Designing a nanobody against a Novosphingopyxis Hpt domain-containing protein

How does a binder cover a greasy patch while satisfying the polar groups within it? This site, on an Hpt domain-containing protein from Novosphingopyxis, is mostly helical and mixes leucines, phenylalanines and alanines with a threonine, a glutamine and a glutamate.

Target sequence: MSFLDKGEPALAVPLLDAEQTEQLLQTTGFEAFSGFMAGFVGELENRPAIIAEQWTLGDHAAARASAHYLKGPALTIGAARIAALCESIERGDEDRSQRLIGLLQEAAEETGRAVRALIAL

Starting nanobody (VHH): QVQLVESGGGVVQPGRSLRLSCAASGSTSGLINMGWYRQAPGKQRELVASIFIFSSRTNYADSVKGRFTISRDNSKNTMYLQMNSLKPEDTAVYYCYAQDLRSFLLGGPEENNYWGQGTQVTVSS

Predicted complex (target, then binder):
């Protein structure tokens, strides 16, 4: 975590909520669980970049809506840091949003590696 | 939450075979990995073999490859270790273990696994 990230509450949240992620496996069985993980990896490949582009082009309302869209699946699979960052982007002021979007891209890379391991169980 | 019961240990001569069993009961739906550790007197506990429950991928210690086979009967929630061509250096207490997804995600060390009480295997003339 870089020194420029100090004070951001979402960074204190773990990448994955282990209890939530395990509960999903127990509830859905492995085939469905693996499908949720694969679908989420797909979202992580695209959605953070879409959010960043919408923000850069000045369509801040679209960027917030895209963050809201990503938050749902993140909560479902237990991707707690991504969910927290999406919440902050959705509800944050414009002064923080560019930094939060950068943090989301970093979290997406880290979370993606962890989630890909869950597909291969 | 999860209880593991080993069986099948004993005393055998070198070159003979044994089959260990580990029956799992309780809240088993979150388990993703099972396997065997062994500990010889005065030595650290070492991984012998493991199997991923969903993929059936297996791992073996180099010292047992080609001689030991881990398998699992999903219908009975039981794991087996077939030990062929036993050697005196295989003498140890063998412990069944199981790992749930939570422990896997946290990078959990051995203390977060479920453990059986162990079964003694002795290979001697």
């Amino acid at each position: 975590m870089s020194f420029l990230d100090k004070g951001e509450p979402a960074l204190a949240v773990p990448l994955l909520d282990a209890e939530q992620t395990e509960q999903l496996l127990q509830t859905t069985g492995f085939e469905a669980f693996s499908g949720f993980m694969a679908g989420f990896v797909g979202e992580l490949e695209n959605r953070p970049a879409i959010i960043a582009e919408q923000w850069t082009l000045g369509d801040h309302a679209a960027a917030r809506a895209s963050a809201h869209y990503l938050k749902g699946p993140a909560l479902t699979i237990g991707a707690a840091r991504i969910a927290a960052l999406c919440e902050s982007i959705e509800r944050g002021d414009e002064d923080r949003s560019q930094r939060l979007i950068g943090l989301l891209q970093e979290a997406a890379e880290e979370t993606g590696r962890a989630v890909r391991a869950l597909i291969a169980l | 939450q999860v209880q593991l019961v080993e069986s099948g240990g004993g005393v055998v001569q070198p070159g003979r075979s044994l089959r260990l069993s580990c029956a799992a009961s309780g809240s088993t739906s979150g388990l993703i990995n099972m396997g065997w550790y062994r500990q010889a007197p005065g030595k650290q506990r070492e991984l012998v073999a493991s199997i991923f429950i969903f993929s059936s991928r297996t791992n073996y210690a180099d010292s047992v490859k080609g001689r030991f086979t881990i398998s699992r009967d999903n219908s009975k929630n039981t794991m087996y270790l077939q030990m062929n061509s036993l050697k005196p250096e295989d003498t140890a207490v063998y412990y069944c273990y199981a790992q749930d997804l939570r422990s896997f995600l946290l990078g959990g060390p051995e203390e977060n696994n479920y453990w059986g009480q162990g079964t003694q295997v002795t290979v001697s003339s």

All structures and binding outcomes here are computed, not measured. Positions run sequentially along each chain, not by an antibody numbering scheme. Every mutation is made in the binder, whose binding loops are CDR1, CDR2 and CDR3, and each variant is built on the running best.

1. Would one anticipate weaker binding from L to Y at position 101? Prediction: Yes, weaker binding is anticipated. In the starting design, this CDR3 leucine rests against target T21, E22, L25 and F33, and its backbone hydrogen-bonds to E22. The variant cannot be placed reliably, perhaps because tyrosine is too bulky or polar here. The starting design remains the running best.

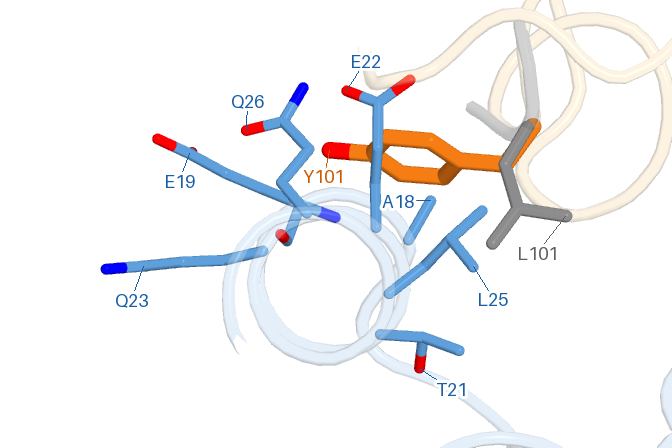
L to Y at position 101, overlaid on the earlier pose near target T21, E22 and L25, with the old side chain gray, the new one orange and target residues blue. Throughout, dashed lines are the polar contacts of just the one model drawn; the text goes by what most predictions agree on, which may be fewer bonds.

2. Are S to G at position 29 and I to V at position 32 together likely to make the binder stickier? Prediction: Yes, likely stickier. Both CDR1 positions keep their roles, with 29 grazing target Q26 and 32 leaning on target L121. Elsewhere, binder F54 gains packing and a backbone hydrogen bond with target L121, and binder S55 bonds to the backbone of target A120. Binder D100 stops packing against target E22, while binder L101 loses its bond to E22 and its contact with target L25. The smaller residues may let CDR2 settle closer, though neither mutation can be credited alone. Both are carried forward.

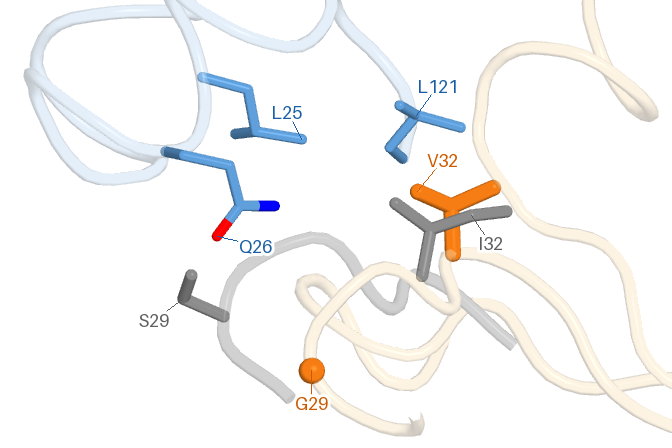
S to G at position 29 and I to V at position 32, with target L25, Q26 and L121.

3. Does F to L at position 54 hurt binding? Prediction: Yes, it is expected to hurt badly. This CDR2 phenylalanine spans target L25, F30 and L121. Leucine gives no dependable pose, suggesting that a smaller hydrophobic group cannot replace the broad ring. F54 stays.

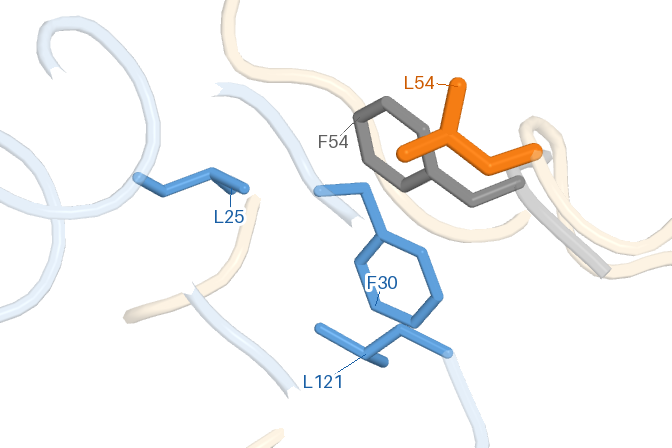
F to L at position 54, overlaid on the earlier pose near target L25, F30 and L121.

4. Does I to R at position 53 raise, lower or preserve binding? Prediction: It lowers modelled binding. Either residue at this CDR2 position only brushes target L121, so the contacts do not explain the loss. I53 is retained.

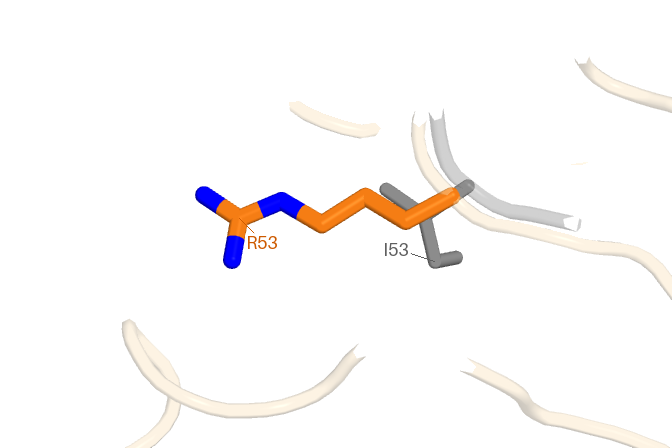
I to R at position 53, with no target residue near enough to draw.

5. Which binds more strongly, the variant with V to L at position 32 or the running best? Prediction: The running best appears far stronger. Valine sits against target L121, whereas leucine leaves the binding arrangement uncertain. Its longer, differently branched side chain may crowd this contact. V32 stays.

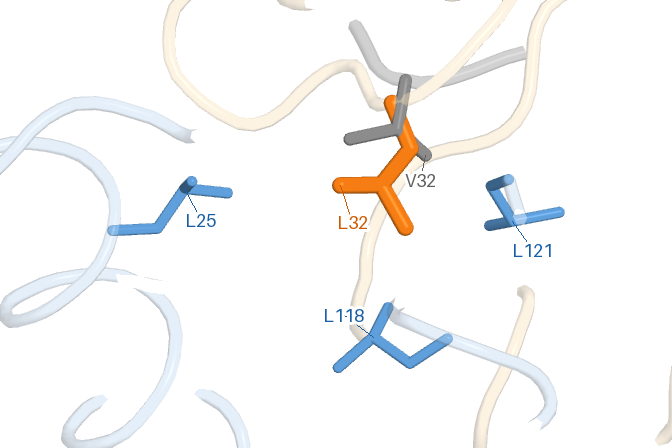
V to L at position 32, with target L25, L118 and L121.

6. What about V to N at position 32: good idea or bad idea for binding? Prediction: Bad idea; computed binding drops steeply. No convincing complex emerges. Asparagine is close to valine in size, but its polar amide probably makes a poor partner for the hydrocarbon side chain of target L121. Valine is kept.

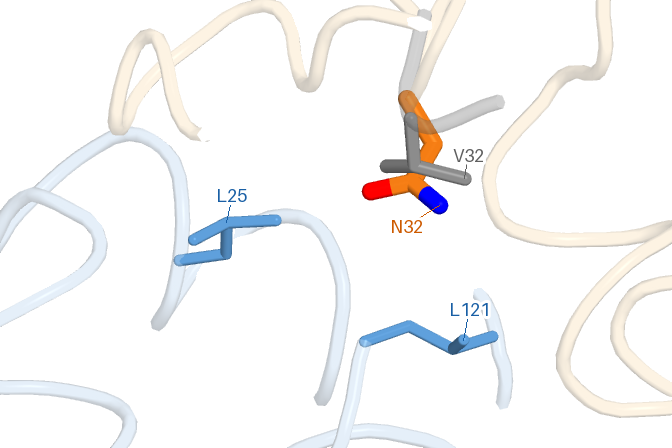
V to N at position 32, with target L25 and L121.

7. Would one anticipate weaker binding from F to W at position 52 plus L to K at position 101? Prediction: Yes, much weaker binding is anticipated. In the running best, binder F52 meets target L121, and binder L101 meets target T21 and E22. The variant has no trustworthy pose. The larger ring, the new charge or both could be responsible, and neither mutation is kept.

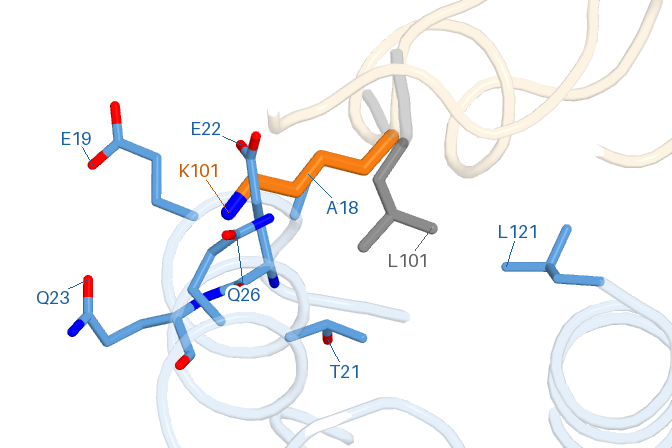
L to K at position 101, overlaid on the earlier pose near target T21, E22 and Q26.

8. Is R to L at position 57 likely to make the binder stickier? Prediction: No, likely far less sticky. This CDR2 arginine only skims target A120 in the running best, yet the leucine variant cannot be positioned with confidence. So light a contact does not account for so large a loss. R57 remains.

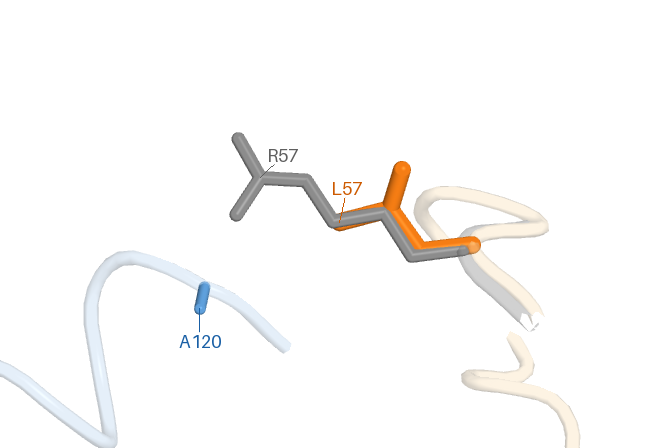
R to L at position 57, overlaid on the earlier pose near target A120.

9. Does F to A at position 104 hurt binding? Prediction: Yes, predicted binding suffers greatly. The CDR3 phenylalanine covers target A117, L118 and L121. With alanine there is no reliable complex, plausibly because a lone methyl group leaves that hydrophobic surface uncovered. The mutation is dropped.

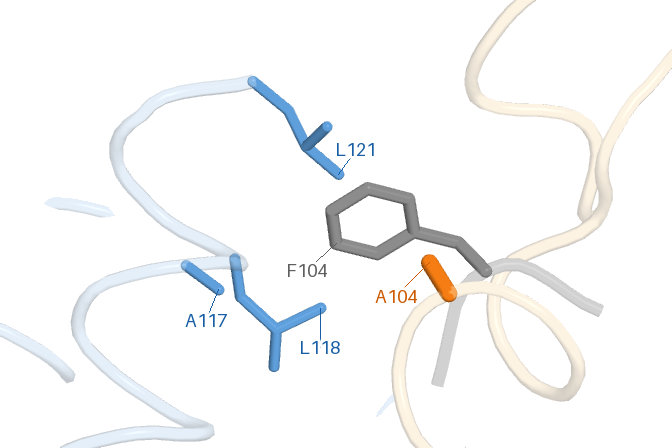
F to A at position 104, with target A117, L118 and L121.

10. Does S to L at position 55 raise, lower or preserve binding? Prediction: It roughly preserves modelled binding. The serine side chain in CDR2 hydrogen-bonds to the backbone of target A120 and L121. Leucine gives up those bonds but packs against target F30, A120 and L121, and the backbone-to-backbone bond with L121 survives. New packing seems to offset the lost polar contacts. The running best keeps S55.

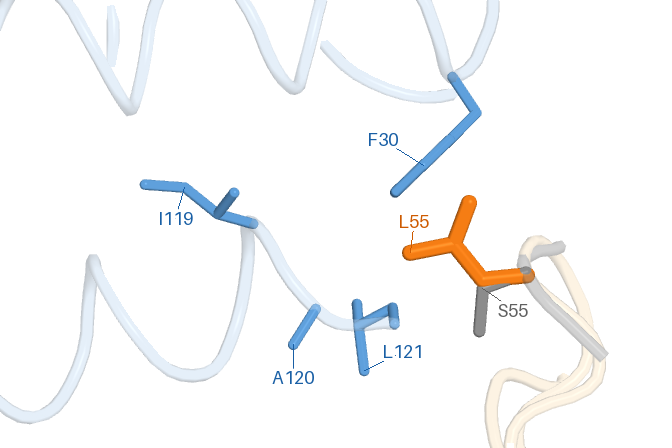
S to L at position 55, with target F30, A120 and L121.

11. Which binds more strongly, the variant with F to I at position 54 or the running best? Prediction: The running best, by a wide computed margin. Like leucine, isoleucine yields no credible pose. Both results suggest that bridging target L25, F30 and L121 takes the reach and flat face of the ring. F54 is retained.

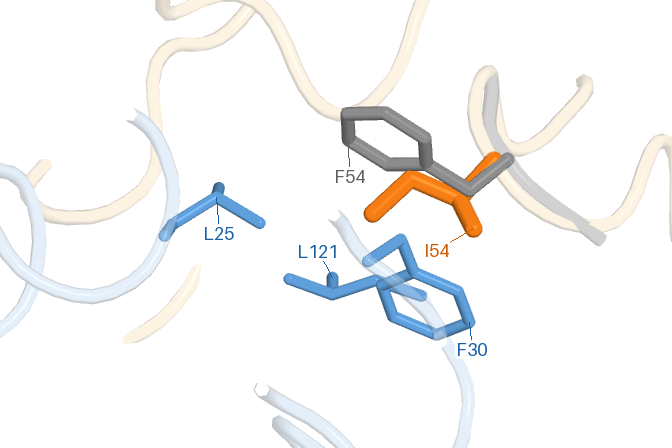
F to I at position 54, overlaid on the earlier pose near target L25, F30 and L121.

12. S to R at position 55 with L to F at position 105: good idea or bad idea? Prediction: Bad idea; expected binding falls sharply. Binder S55 bonds to the backbone of target A120 and L121, while binder L105 in CDR3 nestles against target L16, A18 and L118. With both enlarged, the pose is unresolved. Crowding is plausible, but neither mutation can be blamed alone, and both are discarded.

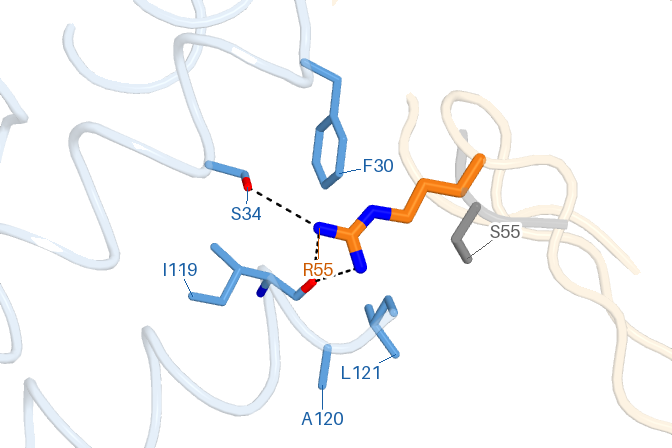
S to R at position 55, with target F30, S34, A120 and L121.

13. Would one anticipate weaker binding from F to Y at position 104? Prediction: No; one would anticipate better binding. Tyrosine stays against target L121 but loses the packing with target A117 and L118. Meanwhile binder D100 regains contact with target E22, and binder L101 with target L25 and F33. The added hydroxyl may shift CDR3 so that the rest of the loop fits better. This variant becomes the running best.

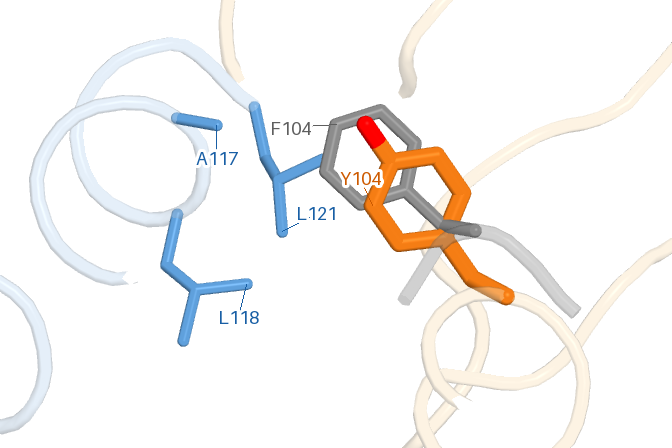
F to Y at position 104, with target A117, L118 and L121.

14. With binder Y104 in place, is I to R at position 53 likely to make the binder stickier? Prediction: No, likely much less sticky. Isoleucine hardly reaches target L121, and this time the arginine variant cannot be placed reliably. The contacts again offer no explanation, though isoleucine may help shape CDR2. I53 stays.

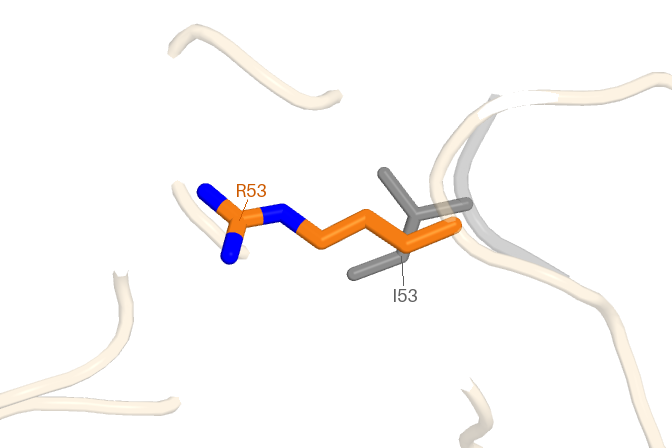
I to R at position 53, with no target residue within drawing range.

15. Do D to N at position 100 and Y to D at position 104 together hurt binding? Prediction: Yes, they are expected to hurt severely. The first removes a negative charge beside target E22, and the second replaces a ring lying on target L121 with a carboxylate. No dependable pose results. Losing the ring is a plausible cause, given the alanine result at 104, but this pair does not isolate it. Neither mutation is kept.

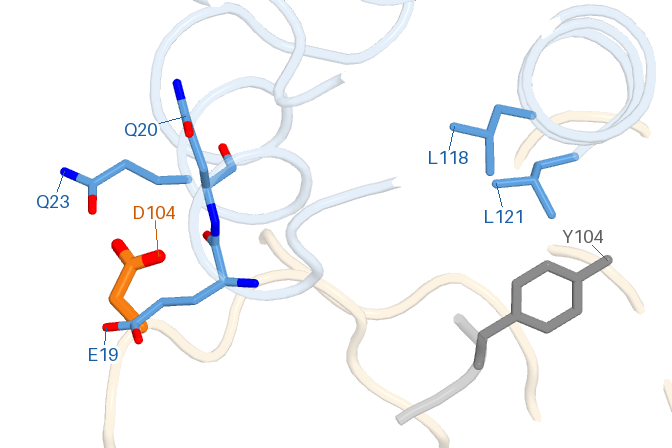
Y to D at position 104, overlaid on the earlier pose with target residues including L118 and L121.

16. Does D to T at position 100 raise, lower or preserve binding? Prediction: It raises modelled binding. The CDR3 aspartate holds its negative charge close to that of target E22. Neutral threonine hydrogen-bonds to E22 instead, and the backbone of binder L101 recovers its own bond to that glutamate. Trading repulsion for hydrogen bonding probably explains the gain. T100 is carried forward.

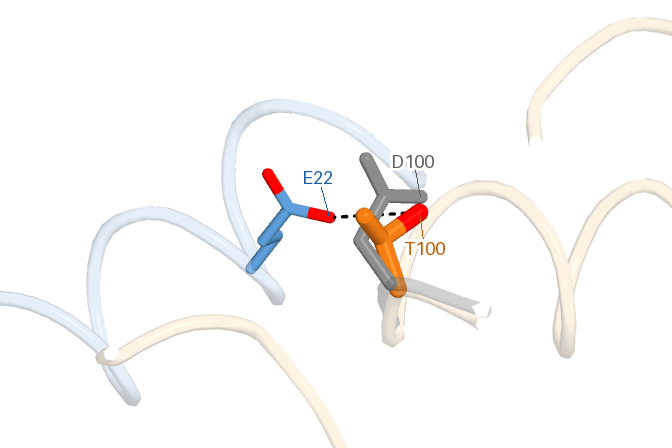
D to T at position 100, with target E22.

The overall best design combines S to G at position 29, I to V at position 32, D to T at position 100 and F to Y at position 104. Its interface is confidently modelled, and it is predicted to bind far better than the starting design.

Final sequence: QVQLVESGGGVVQPGRSLRLSCAASGSTGGLVNMGWYRQAPGKQRELVASIFIFSSRTNYADSVKGRFTISRDNSKNTMYLQMNSLKPEDTAVYYCYAQTLRSYLLGGPEENNYWGQGTQVTVSS

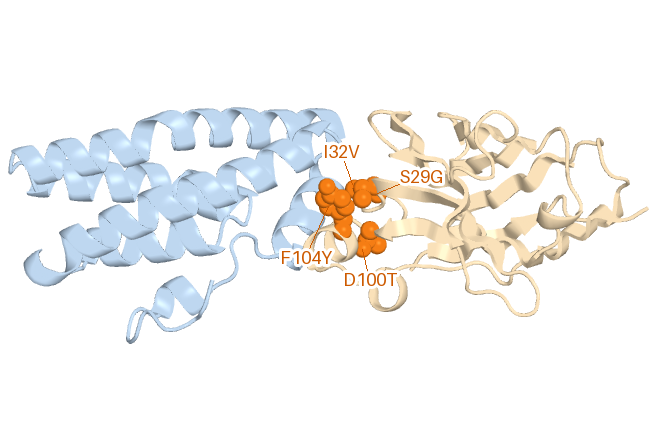
The whole final complex, with the target pale blue, the binder pale orange and side chains that differ from the start as orange spheres.

What does this target want from a binder? The predictions favor a close-fitting collar around target L121, formed by binder V32, F52, F54 and Y104. They prefer a small, branched hydrophobic residue at 32, introduced here together with glycine at 29, and aromatic rings at 54 and 104, with tyrosine ahead of phenylalanine at 104. Binder positions 54 and 55 also bond backbone to backbone with target L121, and 55 accepts serine or leucine.

Around target E22, the predictions favor neutral hydrogen-bond donors, supplied by binder T100 and the backbones of binder L101 and R102. The binder's L101 side chain reaches target T21, L25 and F33, while its L105 and L106 cover target A18.

The predictions also favor keeping binder I53 and R57 despite their modest contacts. They argue against a negative charge at binder position 100, leucine or asparagine at 32, leucine or isoleucine at 54, tyrosine at 101 and loss of the ring at 104.